# Designing an antibody Fv against a bacterial methyltransferase

Target methyltransferase: MSSRARIYDAVRGIPRGRVSTYGRVAASVGMPGHARQVGYALAALDGDSDVPWHRVVNARGEVSARSGDRTAEGLQRALLESEGVRFDARGRIDLERYLAS

Starting Fv: VH: EVQLVQSGAEVKKPGASVKVSCKASGFTSPTNIIHWVRQRPGQGLEWIGWIYLGSGITMFDPKFQGKARITVDASISTAYLELSRLRSDDTAVYYCSREKRDYWGQGTLVTVSS VL: AVVMTQTPLSLPVTLGQPASISCKSSQSLLDDYGNNYLNWFQQRPGQSPKRLIYLASKLDSGVPDRFSGSGSGTDFTLKISRVEAEDLGVYYCWQSTISSTTFGQGTKLEIK

Co-folded model of the target and the binder:
Amino acid sequence: MSSRARIYDAVRGIPRGRVSTYGRVAASVGMPGHARQVGYALAALDGDSDVPWHRVVNARGEVSARSGDRTAEGLQRALLESEGVRFDARGRIDLERYLAS
Amino acid sequence: EVQLVQSGAEVKKPGASVKVSCKASGFTSPTNIIHWVRQRPGQGLEWIGWIYLGSGITMFDPKFQGKARITVDASISTAYLELSRLRSDDTAVYYCSREKRDYWGQGTLVTVSS
Amino acid sequence: AVVMTQTPLSLPVTLGQPASISCKSSQSLLDDYGNNYLNWFQQRPGQSPKRLIYLASKLDSGVPDRFSGSGSGTDFTLKISRVEAEDLGVYYCWQSTISSTTFGQGTKLEIK
Repeated sequence: MSSRARIYDAVRGIPRGRVSTYGRVAASVGMPGHARQVGYALAALDGDSDVPWHRVVNARGEVSARSGDRTAEGLQRALLESEGVRFDARGRIDLERYLAS
Repeated sequence: EVQLVQSGAEVKKPGASVKVSCKASGFTSPTNIIHWVRQRPGQGLEWIGWIYLGSGITMFDPKFQGKARITVDASISTAYLELSRLRSDDTAVYYCSREKRDYWGQGTLVTVSS
Repeated sequence: AVVMTQTPLSLPVTLGQPASISCKSSQSLLDDYGNNYLNWFQQRPGQSPKRLIYLASKLDSGVPDRFSGSGSGTDFTLKISRVEAEDLGVYYCWQSTISSTTFGQGTKLEIK
């Protein structure tokens, strides 16, 4: 099984209403320190994928900003809010509360 | 090839509704979002809102909430803009564009006149 | 809401001469990583808008290098070093936050 396939399976295991981080996903598939590879794998998903990419946030509990348009951040936040995840005034998720076990 | 193809021009009376379509092709990313923007005659661009084609989650400019409805038929990768209770000042060209706004539909003229 | 203000609203130009358009935002568009989320569109007569510049200063694919963008925070500028006939039209600045998109009023670039 490819590293990308292991990453996707790990992300599928994140329950609705919970999150993980790029680093935690990487560690869970035997790739500690390879958070960037998780980011690349999720960016490679297509629009009809069943992988819940929106449940992966950065180590500060933030949705990622990557382009000249912040609409994708808005989408990720909206998807998480629809699952009951709350953001504080700084746009951060309380990871102590929402990290998947 | 990335394309956004919109439905044809519409003529409506005040108080009617209109539904404009935007078919997206060549879009294969997890952030498959379509924006709706209008341009009234001789005026600038106004953002209406966006829709995520994957699940139909939407966001609207406050002045269009309750007036605009954005929906998706994911099976044909098509977003729809519906405007209700049309007034003459809703006469405009309506555009769709993808998330990065680097690709735009050809525009749909909606004319509201008695 | 973030208000985008462009000046001038009309800019008569002579072909071959430079042009400069200002855009001001009511809120800073600078993030913690040094990125400015300010973009520029061109709309030629009868056409859909076309993105020219993103992240304040990066040229989109296929945009001539006579176009440049600069600025940070709340004050941004689009420059054309030598105006050509195909540059005529309306130029818009715009921004996206996570909740909204707003456009400047547009600047009409026309021959004088």

The site runs from the Leu45–Gly47 loop and Trp53, through a polar loop spanning Arg60 to Asp69, to a helix carrying Thr71, Leu75 and Leu79. Antibody residues are prefixed H: (heavy) or L: (light) and numbered sequentially along each chain; target residues have no prefix.

All structures and binding effects here are predicted by computation rather than measured. Each mutant is compared with its parent, the best design so far.

## The helix and its flanking loops

Problem: What does H:p.Trp50Ala/L:p.Ser96Arg do to the starting complex?

Solution: It is predicted to destabilize the complex severely, leaving no reliable binding geometry. In the parent, H:Trp50 lies against Thr71 and Leu75, and L:Ser96 hydrogen-bonds to Asp69. Alanine removes a broad hydrophobic surface, while arginine, despite complementing Asp69 in charge, may be too long. The parent stays.

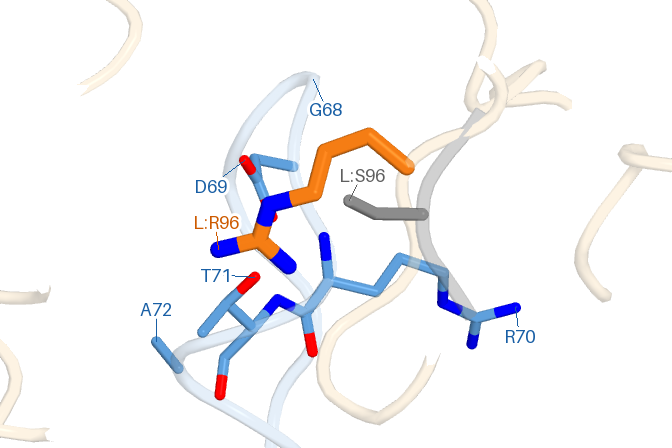
L:p.Ser96Arg is overlaid on the parent's pose near Asp69, Arg70 and Thr71, with the old side chain gray, the new orange and target residues blue. Each close-up shows one of several predicted models, with close polar atoms joined by dashes; a bond that most other predictions lack is treated as absent in the text.

Problem: How does H:p.Gly54Asn/H:p.Ser55Asn/L:p.Thr101Ser fare?

Solution: This mutant is predicted to stabilize the complex and becomes the parent. H:Gly54 had no lasting contact, whereas H:Asn54 hydrogen-bonds to the Gly47 backbone. H:Asn55 only grazes Leu79, as serine did, and L:Ser101 stays clear. Elsewhere, L:Tyr37 replaces L:Trp94 against Asp69, and L:Tyr33 loses its hydrogen bond to Arg60. The Gly47 bond is a plausible benefit, though no substitution is tested alone.

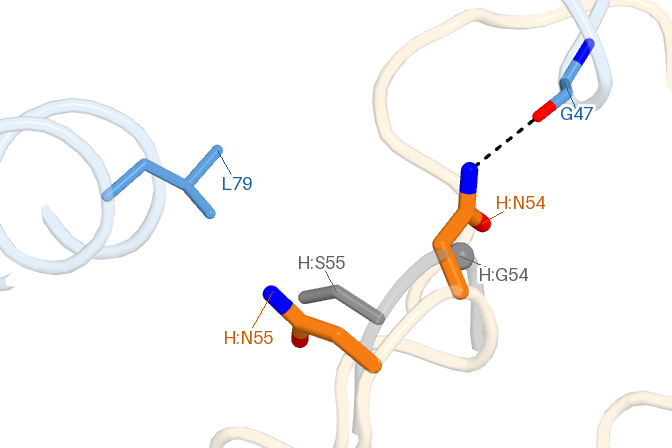
H:p.Gly54Asn/H:p.Ser55Asn is shown with Gly47 and Leu79.

Problem: What follows from H:p.Ile57Val/L:p.Tyr37Ile?

Solution: The pair is predicted to destabilize the complex greatly and is dropped. H:Ile57 covered Ala78 and Leu79, and L:Tyr37 rested on Asp69 and Arg70. Valine shortens the reach to the helix, and isoleucine offers the polar loop no hydrogen-bonding group, but the mutant's placement is too uncertain to confirm either idea.

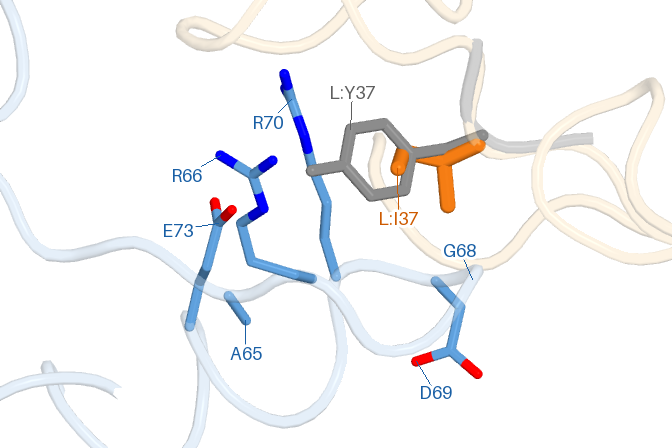
L:p.Tyr37Ile is overlaid on the parent's pose beside Gly68, Asp69 and Arg70.

## Around Gly68 and Gly47

Problem: How does the complex respond to L:p.Asn39Ser/L:p.Leu55Gly/L:p.Ile98Leu?

Solution: These substitutions are predicted to destabilize it sharply, with no dependable pose, so the parent stands. L:Asn39 hydrogen-bonded to the Gly68 backbone, L:Leu55 covered that glycine, and L:Ile98 met Glu73 and Gly74. Glycines expose backbone for close packing, which shortening or reshaping their partners may spoil.

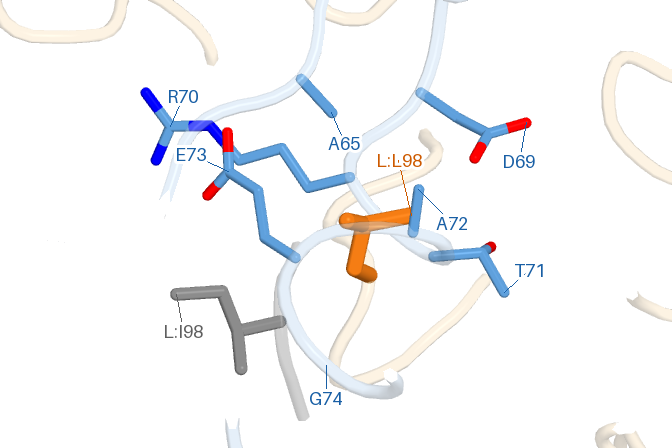
L:p.Ile98Leu is overlaid on the parent's pose near Glu73 and Gly74.

Problem: What is the effect of H:p.Asn54Thr/L:p.Leu55Ile?

Solution: It is predicted to destabilize the complex heavily and is not kept. No trustworthy pose emerges. Both replacements branch next to the backbone: threonine may fall short of Gly47, which H:Asn54 bonded, and isoleucine may cover Gly68 less well than L:Leu55. Similar chemistry need not mean similar fit.

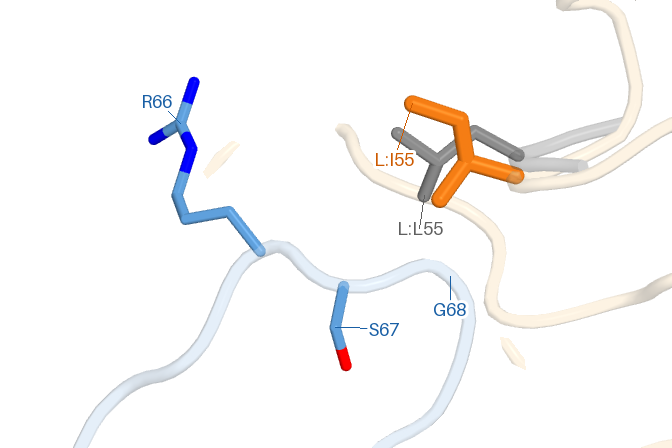
L:p.Leu55Ile is overlaid on the parent's pose by Arg66, Ser67 and Gly68.

Problem: Where does H:p.Ser29Gly/H:p.Arg101Leu lead?

Solution: The pair is predicted to stabilize the complex and is carried forward. In CDR-H1, H:Ser29 only brushed Leu45–Gly47; H:Gly29 forms a backbone-to-backbone hydrogen bond with Leu45, perhaps through added flexibility. H:Pro30 also reaches Ala43, and L:Ile98 reaches Arg77. In CDR-H3, H:Leu101 gives up arginine's salt bridge with Asp69 and makes no stable contact, so that bridge appears dispensable here.

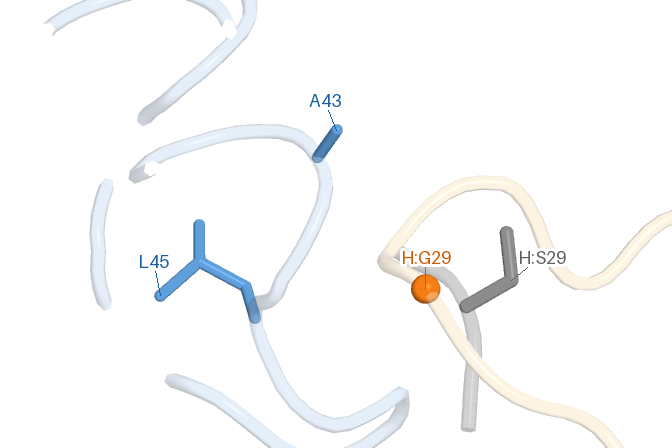
H:p.Ser29Gly is shown with Ala43 and Leu45.

## From Ala65 to Leu79

Problem: What happens with L:p.Tyr37Val/L:p.Tyr54Leu?

Solution: This mutant is predicted to destabilize the complex, and the parent remains. L:Val37 still touches Gly68 and Arg70 but loses tyrosine's Asp69 contact and its hydrogen bond to the Ala65 backbone. Framework residue L:Tyr54 skimmed Gly68; leucine does not. L:Tyr33 also loses a bond to Glu62, and these losses may outweigh a new bond from L:Ser96 to Thr71.

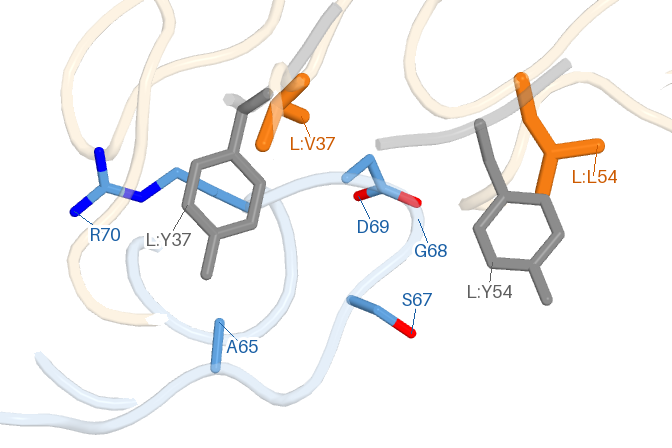
L:p.Tyr37Val/L:p.Tyr54Leu is shown with Ala65, Gly68, Asp69 and Arg70.

Problem: What comes of H:p.Asn55Val/H:p.Lys100Tyr/L:p.Ser96Glu?

Solution: Together they are predicted to destabilize the complex strongly, giving no credible pose, and are discarded. H:Asn55 hardly met Leu79, H:Lys100 lay against Ser67, and L:Ser96 bonded to the Arg70 backbone. Tyrosine adds bulk, and glutamate brings length and negative charge near Asp69; either could interfere.

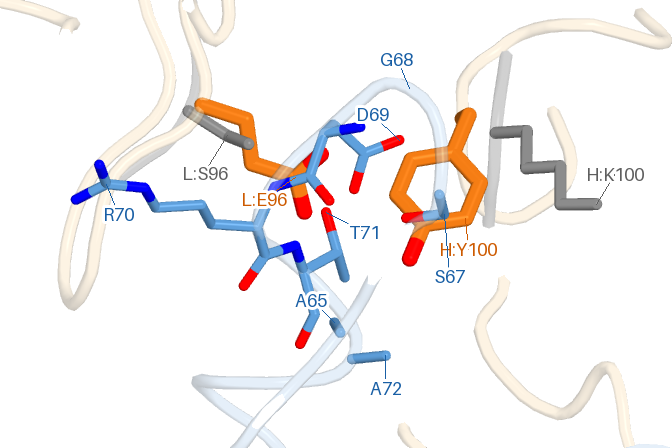
H:p.Lys100Tyr/L:p.Ser96Glu is overlaid on the parent's pose along Ser67–Ala72.

Problem: How does H:p.Thr31Asp/H:p.Lys100Gln/L:p.Tyr37Asp compare with the parent?

Solution: It is predicted to destabilize the complex drastically and is set aside. H:Thr31 nestled among Trp53, Ala72 and Leu75, where burying a charge would probably be costly. The residues touching Ser67 (H:Lys100) and Ala65 and Gly68–Arg70 (L:Tyr37) change too, and without a reliable pose their shares remain unknown.

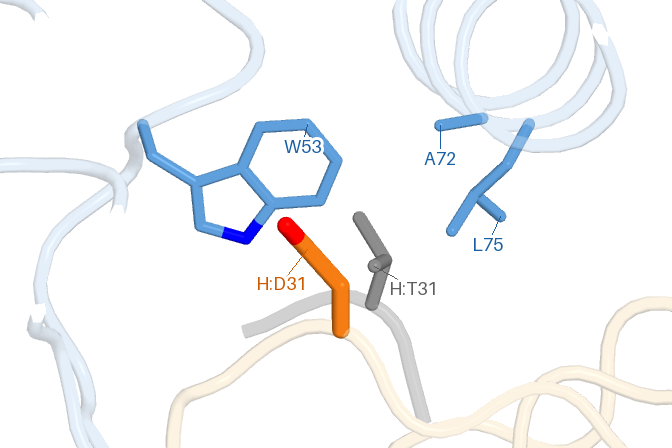
H:p.Thr31Asp is overlaid on the parent's pose among Trp53, Ala72 and Leu75.

Problem: What does H:p.Ile57Arg/L:p.Leu55Phe bring?

Solution: This pair is predicted to destabilize the complex profoundly, with no settled pose, and the parent is retained. Arginine puts a charge where H:Ile57 met nonpolar Leu79. Phenylalanine may crowd Gly68; like glycine and isoleucine, it may miss the fit of L:Leu55.

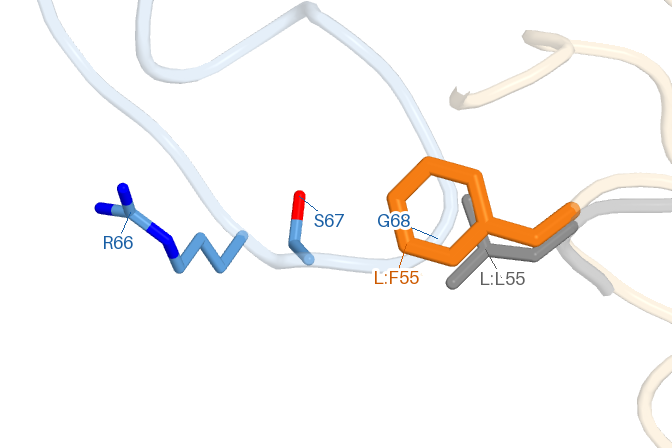
L:p.Leu55Phe is overlaid on the parent's pose by Ser67 and Gly68.

Problem: What results from H:p.Asn54Ile/L:p.Tyr37Ala/L:p.Asn39Tyr?

Solution: The mutant is predicted to destabilize the complex severely and goes no further. Its placement is uncertain, but isoleucine and alanine side chains cannot reproduce the hydrogen bonds from H:Asn54 to Gly47 and L:Tyr37 to Ala65. Tyrosine also adds a large ring where L:Asn39 just grazed Gly68.

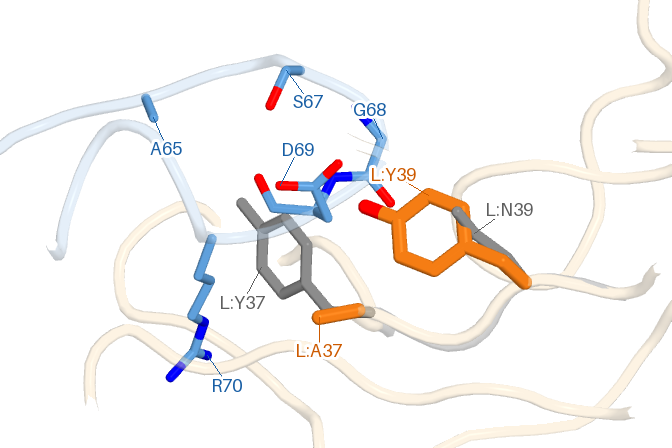
L:p.Tyr37Ala/L:p.Asn39Tyr is overlaid on the parent's pose along Ser67–Arg70.

## The CDR-H1 and CDR-L1 contacts

Problem: What is the outcome of H:p.Pro30Arg/L:p.Tyr37Asp?

Solution: It is predicted to stabilize the complex and becomes the parent. H:Arg30 loses proline's Ala43 contact but still packs against Leu45 and Trp53. It hydrogen-bonds to the Leu42 backbone and takes over the Leu45 backbone bond from H:Gly29; unlike proline, it has a backbone NH to donate.

L:Asp37 trades the Ala65 bond for one to the Arg70 backbone, although it sits near like-charged Asp69, while L:Tyr33 gains Ser64 and Arg66. This aspartate also appeared in a mutant predicted to destabilize the complex, so its companions evidently matter.

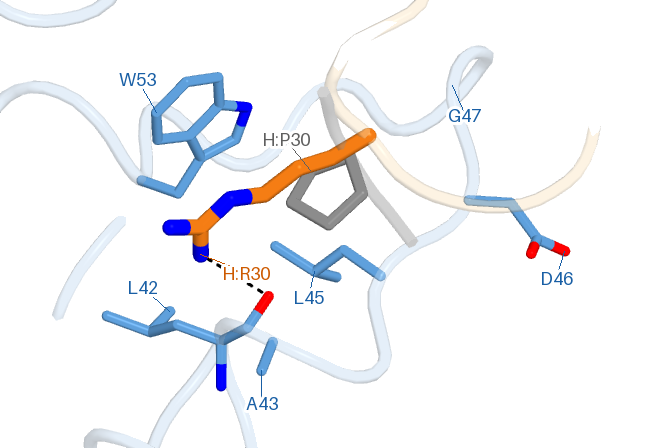
H:p.Pro30Arg is shown with Leu42, Leu45 and Trp53.

Problem: How does L:p.Asp32Arg/L:p.Ser96Gln perform?

Solution: These substitutions are predicted to destabilize the complex and are not adopted. L:Asp32 formed a salt bridge with Arg60 while lying near Glu62; arginine bridges to Glu62 but faces Arg60, merely exchanging the mismatch. L:Gln96 keeps a hydrogen bond to Thr71 but loses serine's bond to its backbone. As with arginine and glutamate, a longer side chain may fit poorly here.

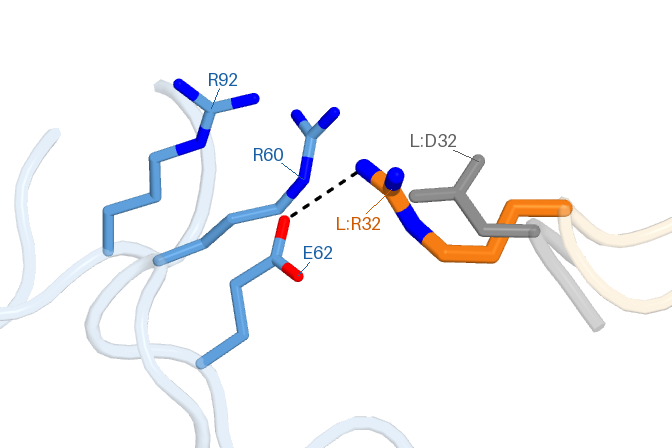
L:p.Asp32Arg is shown with Arg60, Glu62 and Arg92.

Problem: What does L:p.Asp31Gln/L:p.Asp37Trp/L:p.Ser101Asn change?

Solution: It is predicted to destabilize the complex greatly, so the parent stays. L:Gln31 removes a like-charge pairing with Glu73, L:Trp37 spreads across Ala65–Arg70, and L:Asn101 brushes Thr71 as serine did. However, the backbone bonds from L:Asp37 to Arg70 and L:Asn35 to Arg66 vanish, and L:Tyr33 leaves Ser64 and Ala65. The bulky ring may displace its neighbours, though the contacts do not fully explain so large a drop.

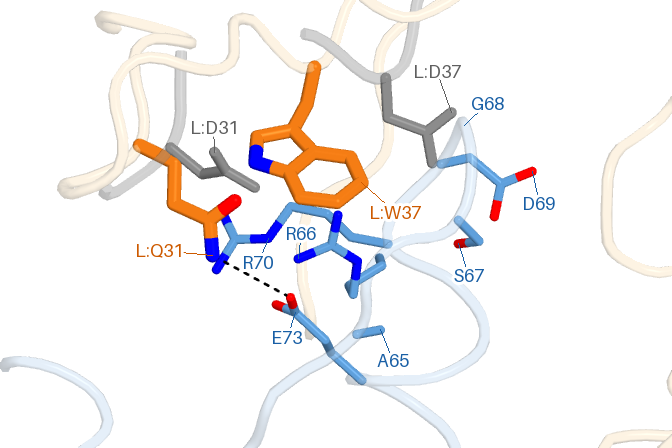
L:p.Asp31Gln/L:p.Asp37Trp is shown with Ala65–Arg70 and Glu73.

Problem: What is expected of H:p.Arg30Lys/H:p.Glu99Asp/L:p.Asn35Glu?

Solution: The combination is predicted to destabilize the complex strongly, with no convincing pose, and is rejected. Lysine keeps the charge of H:Arg30 but lacks its flat guanidinium group, possibly compromising the Leu42 bond. Aspartate shortens H:Glu99, which touched Thr71. Glutamate lacks the side-chain hydrogen-bond donor of L:Asn35, which bonded to the Arg66 backbone.

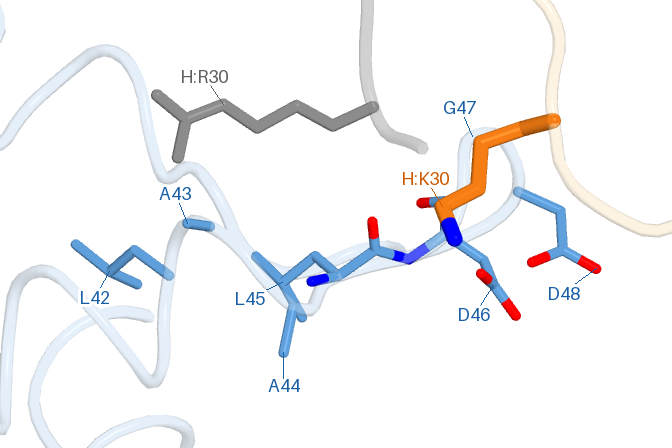
H:p.Arg30Lys is overlaid on the parent's pose along Leu42–Asp48.

## The whole interface

The best design carries H:p.Ser29Gly/H:p.Pro30Arg/H:p.Gly54Asn/H:p.Ser55Asn/H:p.Arg101Leu/L:p.Tyr37Asp/L:p.Thr101Ser. Relative to the start, it is predicted to stabilize the complex greatly, and its interface is modelled with confidence.

Final Fv: VH: EVQLVQSGAEVKKPGASVKVSCKASGFTGRTNIIHWVRQRPGQGLEWIGWIYLNNGITMFDPKFQGKARITVDASISTAYLELSRLRSDDTAVYYCSREKLDYWGQGTLVTVSS VL: AVVMTQTPLSLPVTLGQPASISCKSSQSLLDDYGNNDLNWFQQRPGQSPKRLIYLASKLDSGVPDRFSGSGSGTDFTLKISRVEAEDLGVYYCWQSTISSSTFGQGTKLEIK

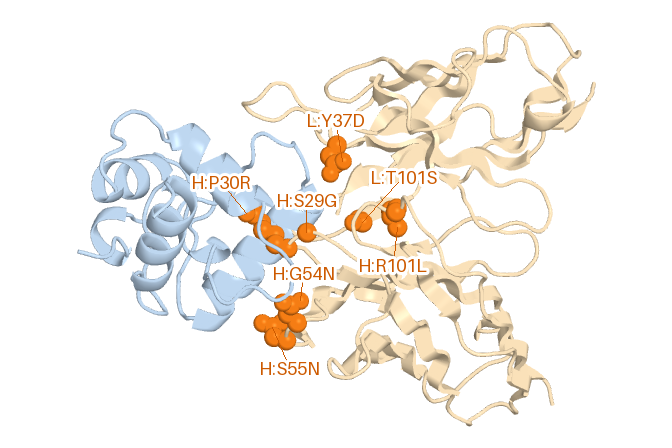
The final complex shows the target in pale blue, the binder in pale orange and the substituted side chains as orange spheres.

## What this target wants from a binder

Because substitutions came in groups, single-position preferences are inferences. The predictions favor hydrogen bonds to exposed target backbone: H:Gly29, H:Arg30 and H:Asn54 along Leu42–Gly47, and compact polar L:Asn35, L:Asp37 and L:Ser96 along Arg66–Thr71.

They also favor uncharged, largely hydrophobic cover over Leu75 and Leu79 from H:Thr31, H:Ile33, H:Trp50, H:Tyr52 and H:Ile57, with L:Leu55 against Gly68 and L:Ile98 against Gly74. Charge matching seems less decisive: the best design keeps L:Asp32 paired with Arg60, yet tolerates acidic neighbours at Glu62, Asp69 and Glu73.

The predictions argue against charges on the hydrophobic patch, long side chains at L:96, tryptophan or aliphatic residues at L:37, and reshaping L:Leu55 or H:Asn54.